Biochemist: The target is the PucR family transcriptional regulator ligand-binding domain-containing protein from Anaerostipes hadrus.

Its sequence, possibly a single domain: MPLTLNELYIQTKHQYHLSMIAGETGIDHIMNWVYVSEDSSTHDFLKGGELIITTGINCQDEASLYDFIETMIKSHTCGMILNTGKYILSEDITDSIKALCDKHNYPLIEMPWDVHIYEITRDYYNRIFMDTQKDTSITDAFLSFIEEDSLHHYDALRILEDNHFEKEDCYEIALIKCKWKKN

The starting minibinder: DKERPMNIRVVEFEDVESDDREALYRLILKERGLSPDDVELVAIQVFKLKGEDDPTFRVFVLRRKKSRRD

The two are predicted to dock like this:
Amino acid sequence: MPLTLNELYIQTKHQYHLSMIAGETGIDHIMNWVYVSEDSSTHDFLKGGELIITTGINCQDEASLYDFIETMIKSHTCGMILNTGKYILSEDITDSIKALCDKHNYPLIEMPWDVHIYEITRDYYNRIFMDTQKDTSITDAFLSFIEEDSLHHYDALRILEDNHFEKEDCYEIALIKCKWKKN
Amino acid sequence: DKERPMNIRVVEFEDVESDDREALYRLILKERGLSPDDVELVAIQVFKLKGEDDPTFRVFVLRRKKSRRD
Repeated sequence: MPLTLNELYIQTKHQYHLSMIAGETGIDHIMNWVYVSEDSSTHDFLKGGELIITTGINCQDEASLYDFIETMIKSHTCGMILNTGKYILSEDITDSIKALCDKHNYPLIEMPWDVHIYEITRDYYNRIFMDTQKDTSITDAFLSFIEEDSLHHYDALRILEDNHFEKEDCYEIALIKCKWKKN
Repeated sequence: DKERPMNIRVVEFEDVESDDREALYRLILKERGLSPDDVELVAIQVFKLKGEDDPTFRVFVLRRKKSRRD
């Protein structure tokens, strides 16, 4: 199952002392990646679906924090964790900033400074990596049923049953042939 | 008959120019007439077919949710 921001938040909020501040209606966004970003100059490298983690060292006033968050929203990132307590304090997250996040269904999460930013980043990279490998095994099993009658159907069924995909459930499989523009 | 032990409906999309997972998921829901509340996305994979340089296939597997208690 593809990893969502909600799944990470629920699984790790007690470990990293995370608090949902705003934008909770967007927590079910599919999360593709985790990216530590300290200013808006990196927005050109964002592809969408990233969880942004920042210390706020380069956006310590309300106007710059607002602009940073707005830039990350416009880059289609899935949410943001603010590591507060040193460069940004909890009171620096104003009602105007919360309203911006609420308006765009953009999860804004606070993490206290006693949590080291690279600890949560390494953990989340590992979770994304393991989820990707699980998906590969699952999709290969489903594809074996689509293409033809195969001697490997029993192995594929076992893989799916071990991952709690019941044969009585109804599945939709979309095969998408992407057209890459040659440059 | 053992040909299809799973209840699977297959939909194919060709010449899709986006590689954004969220955009592709929304495309699938729209084209299939599915509500996000009635399905769950359970797997995604991306691969290139051997012998083809450009077209990448993406596979999305959705499961229809059982009746919810409303």

Structural biologist: Every structure and binding effect we discuss is computed, not measured.

Biochemist: The first mutant changes binder arginine 9 to tryptophan, arginine 32 to histidine, glutamine 45 to leucine and valine 61 to asparagine. On the target, both arginines contact Glu172, the glutamine hydrogen-bonds to Thr139, and the valine touches Phe142 and Ile173. Does this improve or spoil binding?

Structural biologist: It is predicted to spoil it badly. No reliable complex emerges; losing a salt bridge and making a hydrophobic contact polar may both contribute.

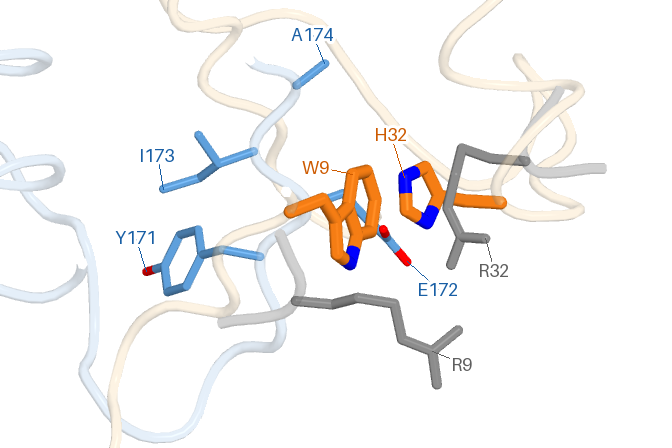
Arginine 9 to tryptophan and arginine 32 to histidine, overlaid on the parent pose near target Glu172, with old side chains gray, new ones orange and target residues blue. Each close-up shows one of several predicted models, with close polar atoms joined by dashes; the description keeps to bonds found in a majority of the models.

Biochemist: What do arginine 9 to glycine, valine 11 to proline, arginine 58 to asparagine and lysine 66 to arginine do? The first three pair with the target's backbone between Tyr171 and Ile176; the lysine salt-bridges its Glu166.

Structural biologist: They greatly loosen the modelled interaction, leaving the binder's placement uncertain. Proline lacks an amide hydrogen and glycine is flexible, so strand pairing probably suffers.

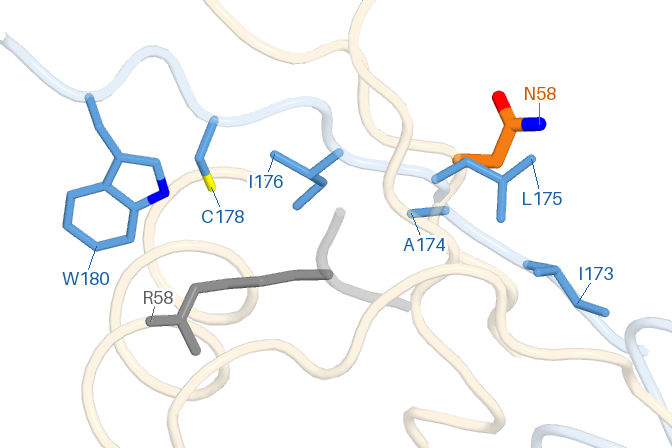
Arginine 58 to asparagine, overlaid on the parent pose near target Ile176 and Cys178.

Biochemist: Is methionine 6 to asparagine worth keeping? The methionine nestles among target Phe142, Phe145, Leu160, Lys167 and Tyr171.

Structural biologist: No, predicted binding declines. Asparagine makes only a backbone hydrogen bond to target Lys167, apparently poor compensation for vacating a largely hydrophobic patch.

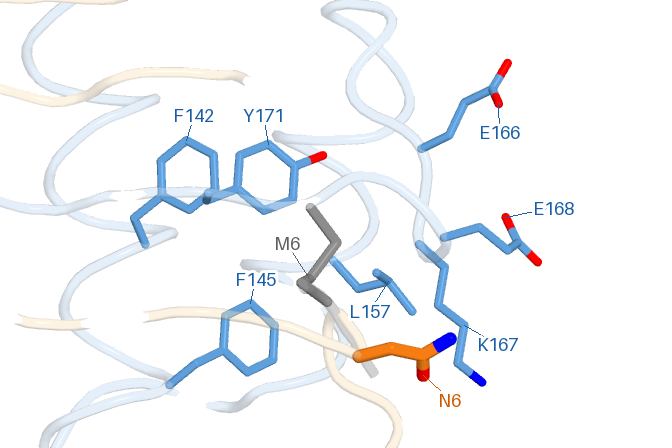
Methionine 6 to asparagine, with target Phe145, Lys167 and Tyr171.

Biochemist: Do valine 16 to serine and glutamate 22 to asparagine raise binding? The valine contacts target Ile176, Lys177 and Lys179; the glutamate has no lasting partner.

Structural biologist: They do in the prediction, and this becomes the parent sequence. Serine retains only a backbone bond to target Lys177, while asparagine reaches target His29 and hydrogen-bonds to Ile30's backbone. That foothold may explain the gain, though neither mutation is tested alone.

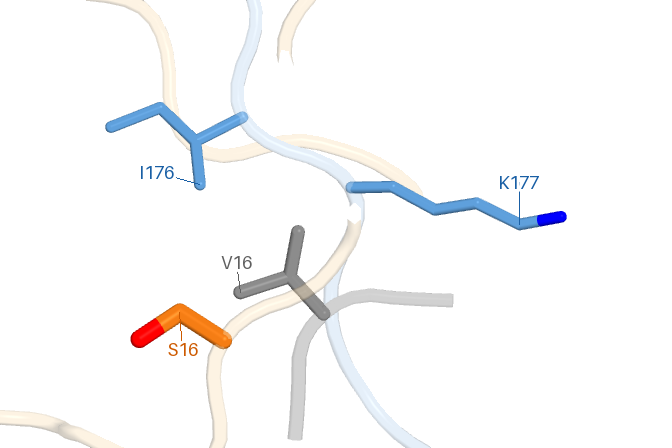
Valine 16 to serine, with target Ile176 and Lys177.

Biochemist: What are isoleucine 28 to leucine and valine 59 to serine likely to do? The isoleucine rests against target Ala174 and Ile176, the valine against target Leu143 and Leu175.

Structural biologist: They are expected to diminish binding. Leucine keeps only the Ala174 contact and serine merely grazes the target, suggesting poorer hydrophobic coverage.

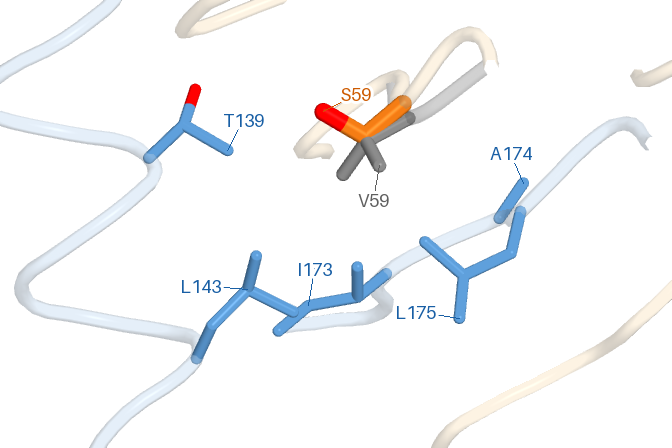
Valine 59 to serine, with target Leu143 and Leu175.

Biochemist: Does isoleucine 44 to threonine help or hurt? The isoleucine touches target Pro2 and Ile30, and its backbone bonds to target Asp135.

Structural biologist: It greatly improves predicted binding and joins the parent sequence. Threonine keeps the backbone bond without the packing, while binder Asp20 and Gln45 gain hydrogen bonds to target Asn32 and Thr139, respectively. The binder may settle differently, but these contacts don't fully explain so large a gain.

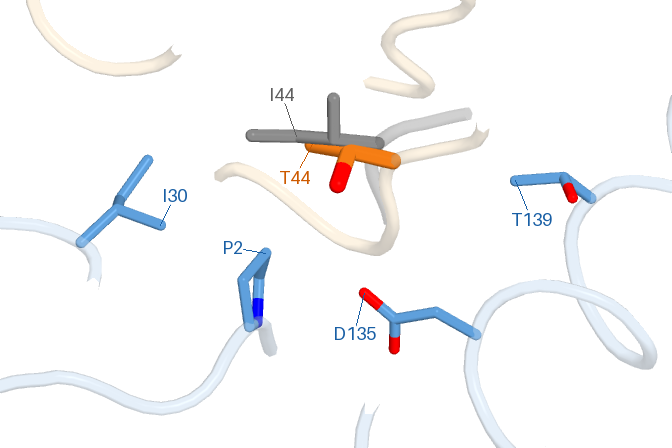
Isoleucine 44 to threonine, with target Pro2, Ile30 and Asp135.

Biochemist: Say what leucine 34 to phenylalanine, glutamine 45 to valine, arginine 58 to tyrosine and leucine 62 to isoleucine do. On the target, both leucines meet Glu172, the glutamine hydrogen-bonds to Thr139 and Asp140, and the arginine contacts Ile176 and Cys178.

Structural biologist: They sharply loosen the computed interaction. Valine reaches target Leu143 and tyrosine target Trp180, but the glutamine's hydrogen bonds disappear, which may be part of the cost.

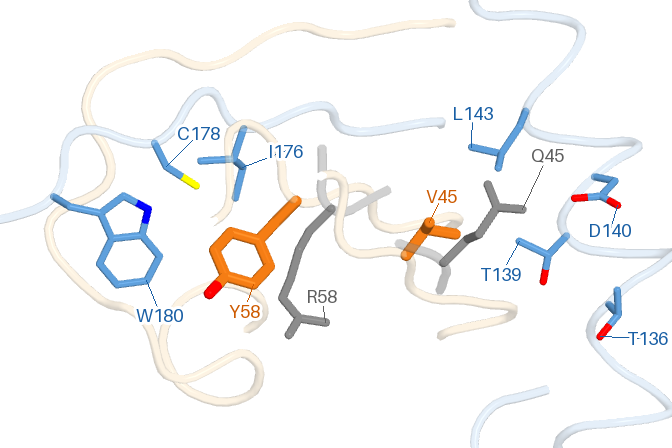
Arginine 58 to tyrosine and glutamine 45 to valine, with target Thr139, Asp140 and Trp180.

Biochemist: Would phenylalanine 13 to arginine be worth adopting? The ring lies on target Ala174 and Ile176.

Structural biologist: No, modelled binding falls. Arginine adds a backbone bond to target Lys177 but loses the Ala174 contact; this nonpolar surface probably prefers a ring to a charge.

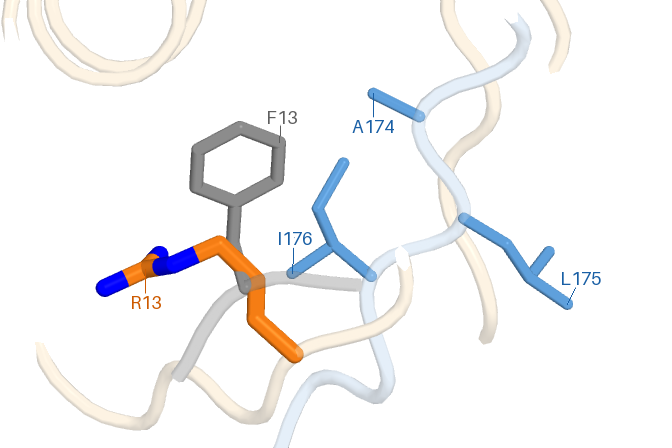
Phenylalanine 13 to arginine, with target Ala174, Leu175 and Ile176.

Biochemist: Take arginine 4 to tryptophan, valine 10 to phenylalanine, aspartate 19 to tyrosine and glutamine 45 to histidine. The arginine lacks a steady partner; on the target, the valine touches Ile146, the aspartate Lys47 and Trp180, and the glutamine Thr136, Thr139 and Asp140. Does binding rise?

Structural biologist: No, it is predicted to drop. Tryptophan settles against target Leu157 and Leu160, and phenylalanine broadens its contacts, but tyrosine hardly engages and histidine hydrogen-bonds only to target Thr136. Lost polar contacts may outweigh the added packing.

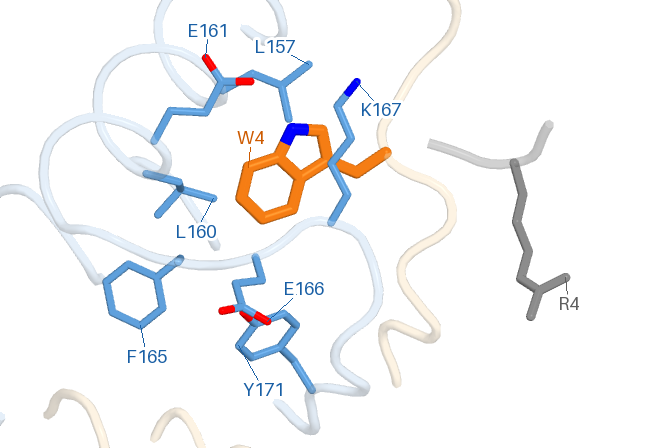
Arginine 4 to tryptophan near target Leu157, Leu160 and Phe165, with the parent overlaid on the new pose.

Biochemist: What should I expect from glutamate 3 to phenylalanine, phenylalanine 47 to arginine, phenylalanine 57 to arginine and valine 59 to isoleucine? The glutamate is unengaged, the phenylalanines touch target Leu143 and Lys177, respectively, and the valine meets target Leu143 and Leu175.

Structural biologist: Enhanced predicted binding, so all four enter the parent sequence. Binder Arg47 forms salt bridges with target Asp140 and Glu147, while the other three positions' contacts are unchanged. Charge complementarity is a plausible cause, though not isolated here.

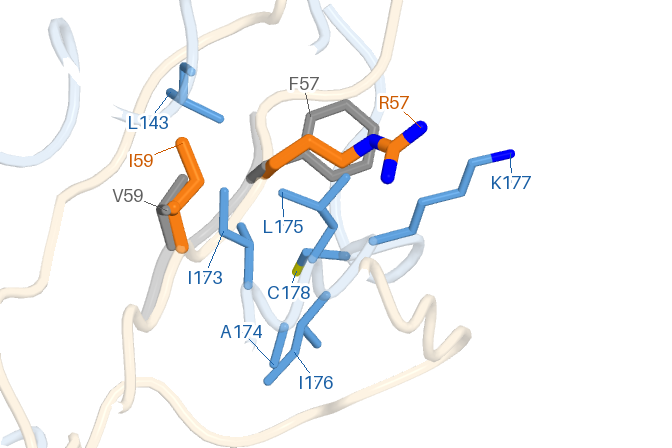
Valine 59 to isoleucine and phenylalanine 57 to arginine, with target Leu143, Leu175 and Lys177.

Biochemist: Consider asparagine 7 to glutamine, aspartate 15 to glutamate, leucine 41 to phenylalanine and alanine 43 to phenylalanine. On the target, the asparagine bonds to the Lys167 and Glu168 backbone, the aspartate touches Lys179, the leucine Pro2, and the alanine Asp135 and Ile138. Is binding improved or spoiled?

Structural biologist: Badly spoiled, by prediction. Glutamine loses both those bonds, glutamate scarcely reaches, binder Phe41 disengages and Phe43 shifts to target Phe142. Larger side chains may fit poorly here.

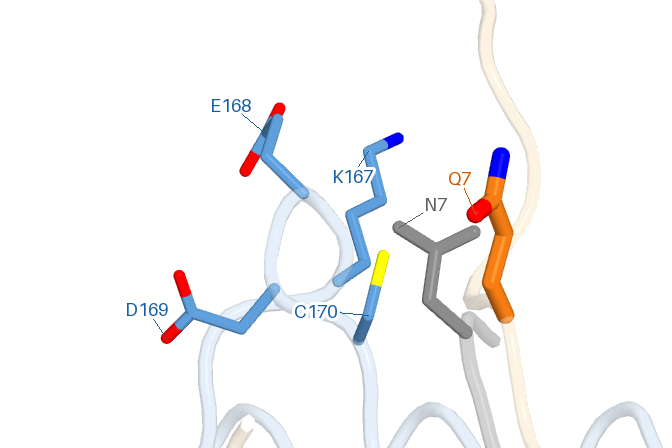
Asparagine 7 to glutamine, with target Lys167 through Cys170.

Biochemist: What happens with serine 16 to alanine, asparagine 22 to histidine, threonine 44 to valine and leucine 62 to glycine? The serine brushes target Lys177; the others hydrogen-bond to target Ile30, Asp135 and Glu172, respectively.

Structural biologist: The predicted interaction loosens drastically, with no dependable pose. Glycine may destabilize its strand, and histidine may not replace asparagine's bond.

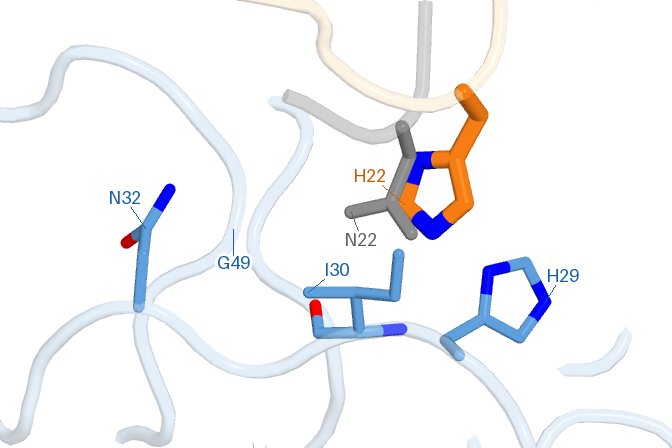
Asparagine 22 to histidine, with target His29, Ile30 and Asn32.

Biochemist: Are leucine 34 to proline and leucine 49 to alanine worth keeping? The former skims target Glu172; the latter covers target Leu143 and Leu175.

Structural biologist: No, computed binding declines steeply. Proline remains marginal, alanine loses contact, and binder Lys50 loses its backbone bond to target Glu147. Uncovering the leucine patch probably matters, though proline could also distort its loop.

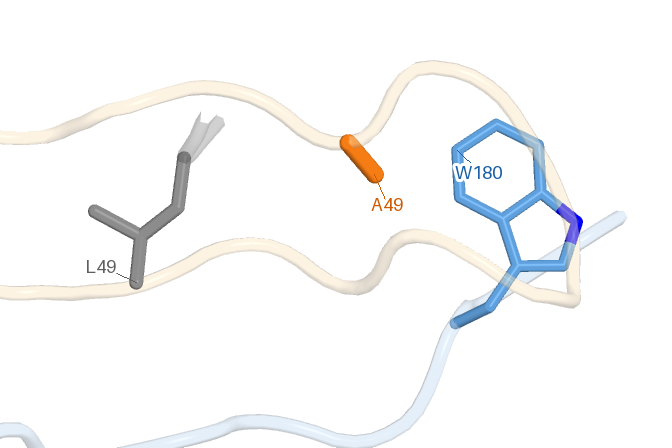
Leucine 49 to alanine and target Trp180, with the parent overlaid on the new pose.

Biochemist: Do asparagine 7 to tryptophan, arginine 32 to tyrosine, leucine 62 to lysine and arginine 64 to lysine raise binding? The asparagine bonds to target Lys167, Glu168 and Tyr171; both arginines salt-bridge target Glu172, whose backbone pairs with the leucine's.

Structural biologist: No, they are predicted to lower it severely. Without a trustworthy pose, disruption of that polar network is only an inference.

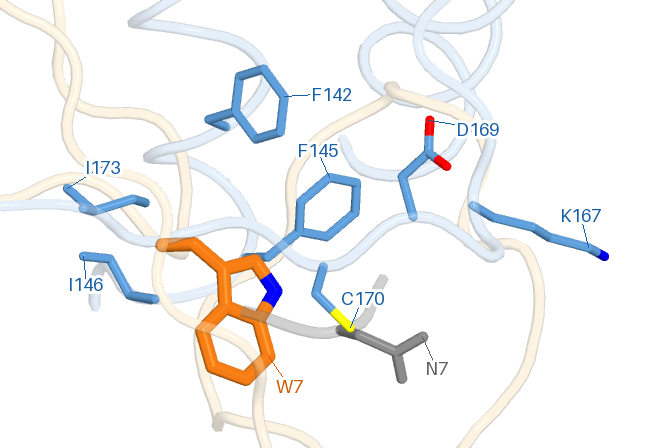
Asparagine 7 to tryptophan, overlaid on the parent pose near target Lys167 and Cys170.

Biochemist: What's likely with alanine 43 to lysine and arginine 47 to histidine? The alanine sits against target Asp135 and Ile138; the arginine bridges target Asp140 and Glu147.

Structural biologist: Much diminished predicted binding. Lysine gains a salt bridge to target Asp135, but histidine trades both of arginine's for contact with target Leu143. Lost charge pairing, crowding at binder position 43, or both could be responsible.

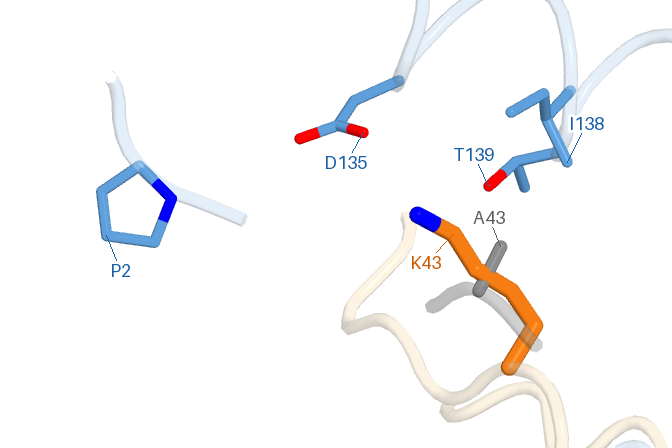
Alanine 43 to lysine, with target Asp135 and Ile138.

Biochemist: Which design is best overall?

Structural biologist: The one carrying Phe3, Ser16, Asn22, Thr44, Arg47, Arg57 and Ile59. Its interface is confidently modelled, and its predicted binding is far better than at the start.

Its sequence: DKFRPMNIRVVEFEDSESDDRNALYRLILKERGLSPDDVELVATQVRKLKGEDDPTRRIFVLRRKKSRRD

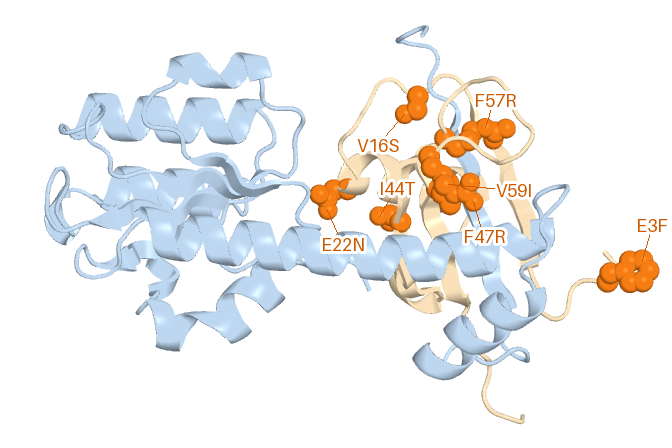
The final complex, with the target pale blue, the binder pale orange and mutated side chains as orange spheres.

Biochemist: So what does this target want?

Structural biologist: The predictions favor backbone pairing along target Cys170 to Ile176, supplied by binder residues 9 to 13 and 58 to 64. They favor hydrophobic side chains around it: binder Met6 against target Phe145 and Tyr171, binder Phe13 and Ile28 over target Ala174 and Ile176, and binder Leu49 and Ile59 over target Leu143 and Leu175.

Threonine at binder position 44 is the only gain isolated by a single mutation. Grouped mutations suggest keeping hydrogen-bonding amides at 7, 22 and 45, a small residue at 43, and arginines at 32, 47 and 64 facing the target's acidic residues. Avoid proline or glycine in the pairing strands, polar residues on the hydrophobic patches, and extra bulk that costs hydrogen bonds.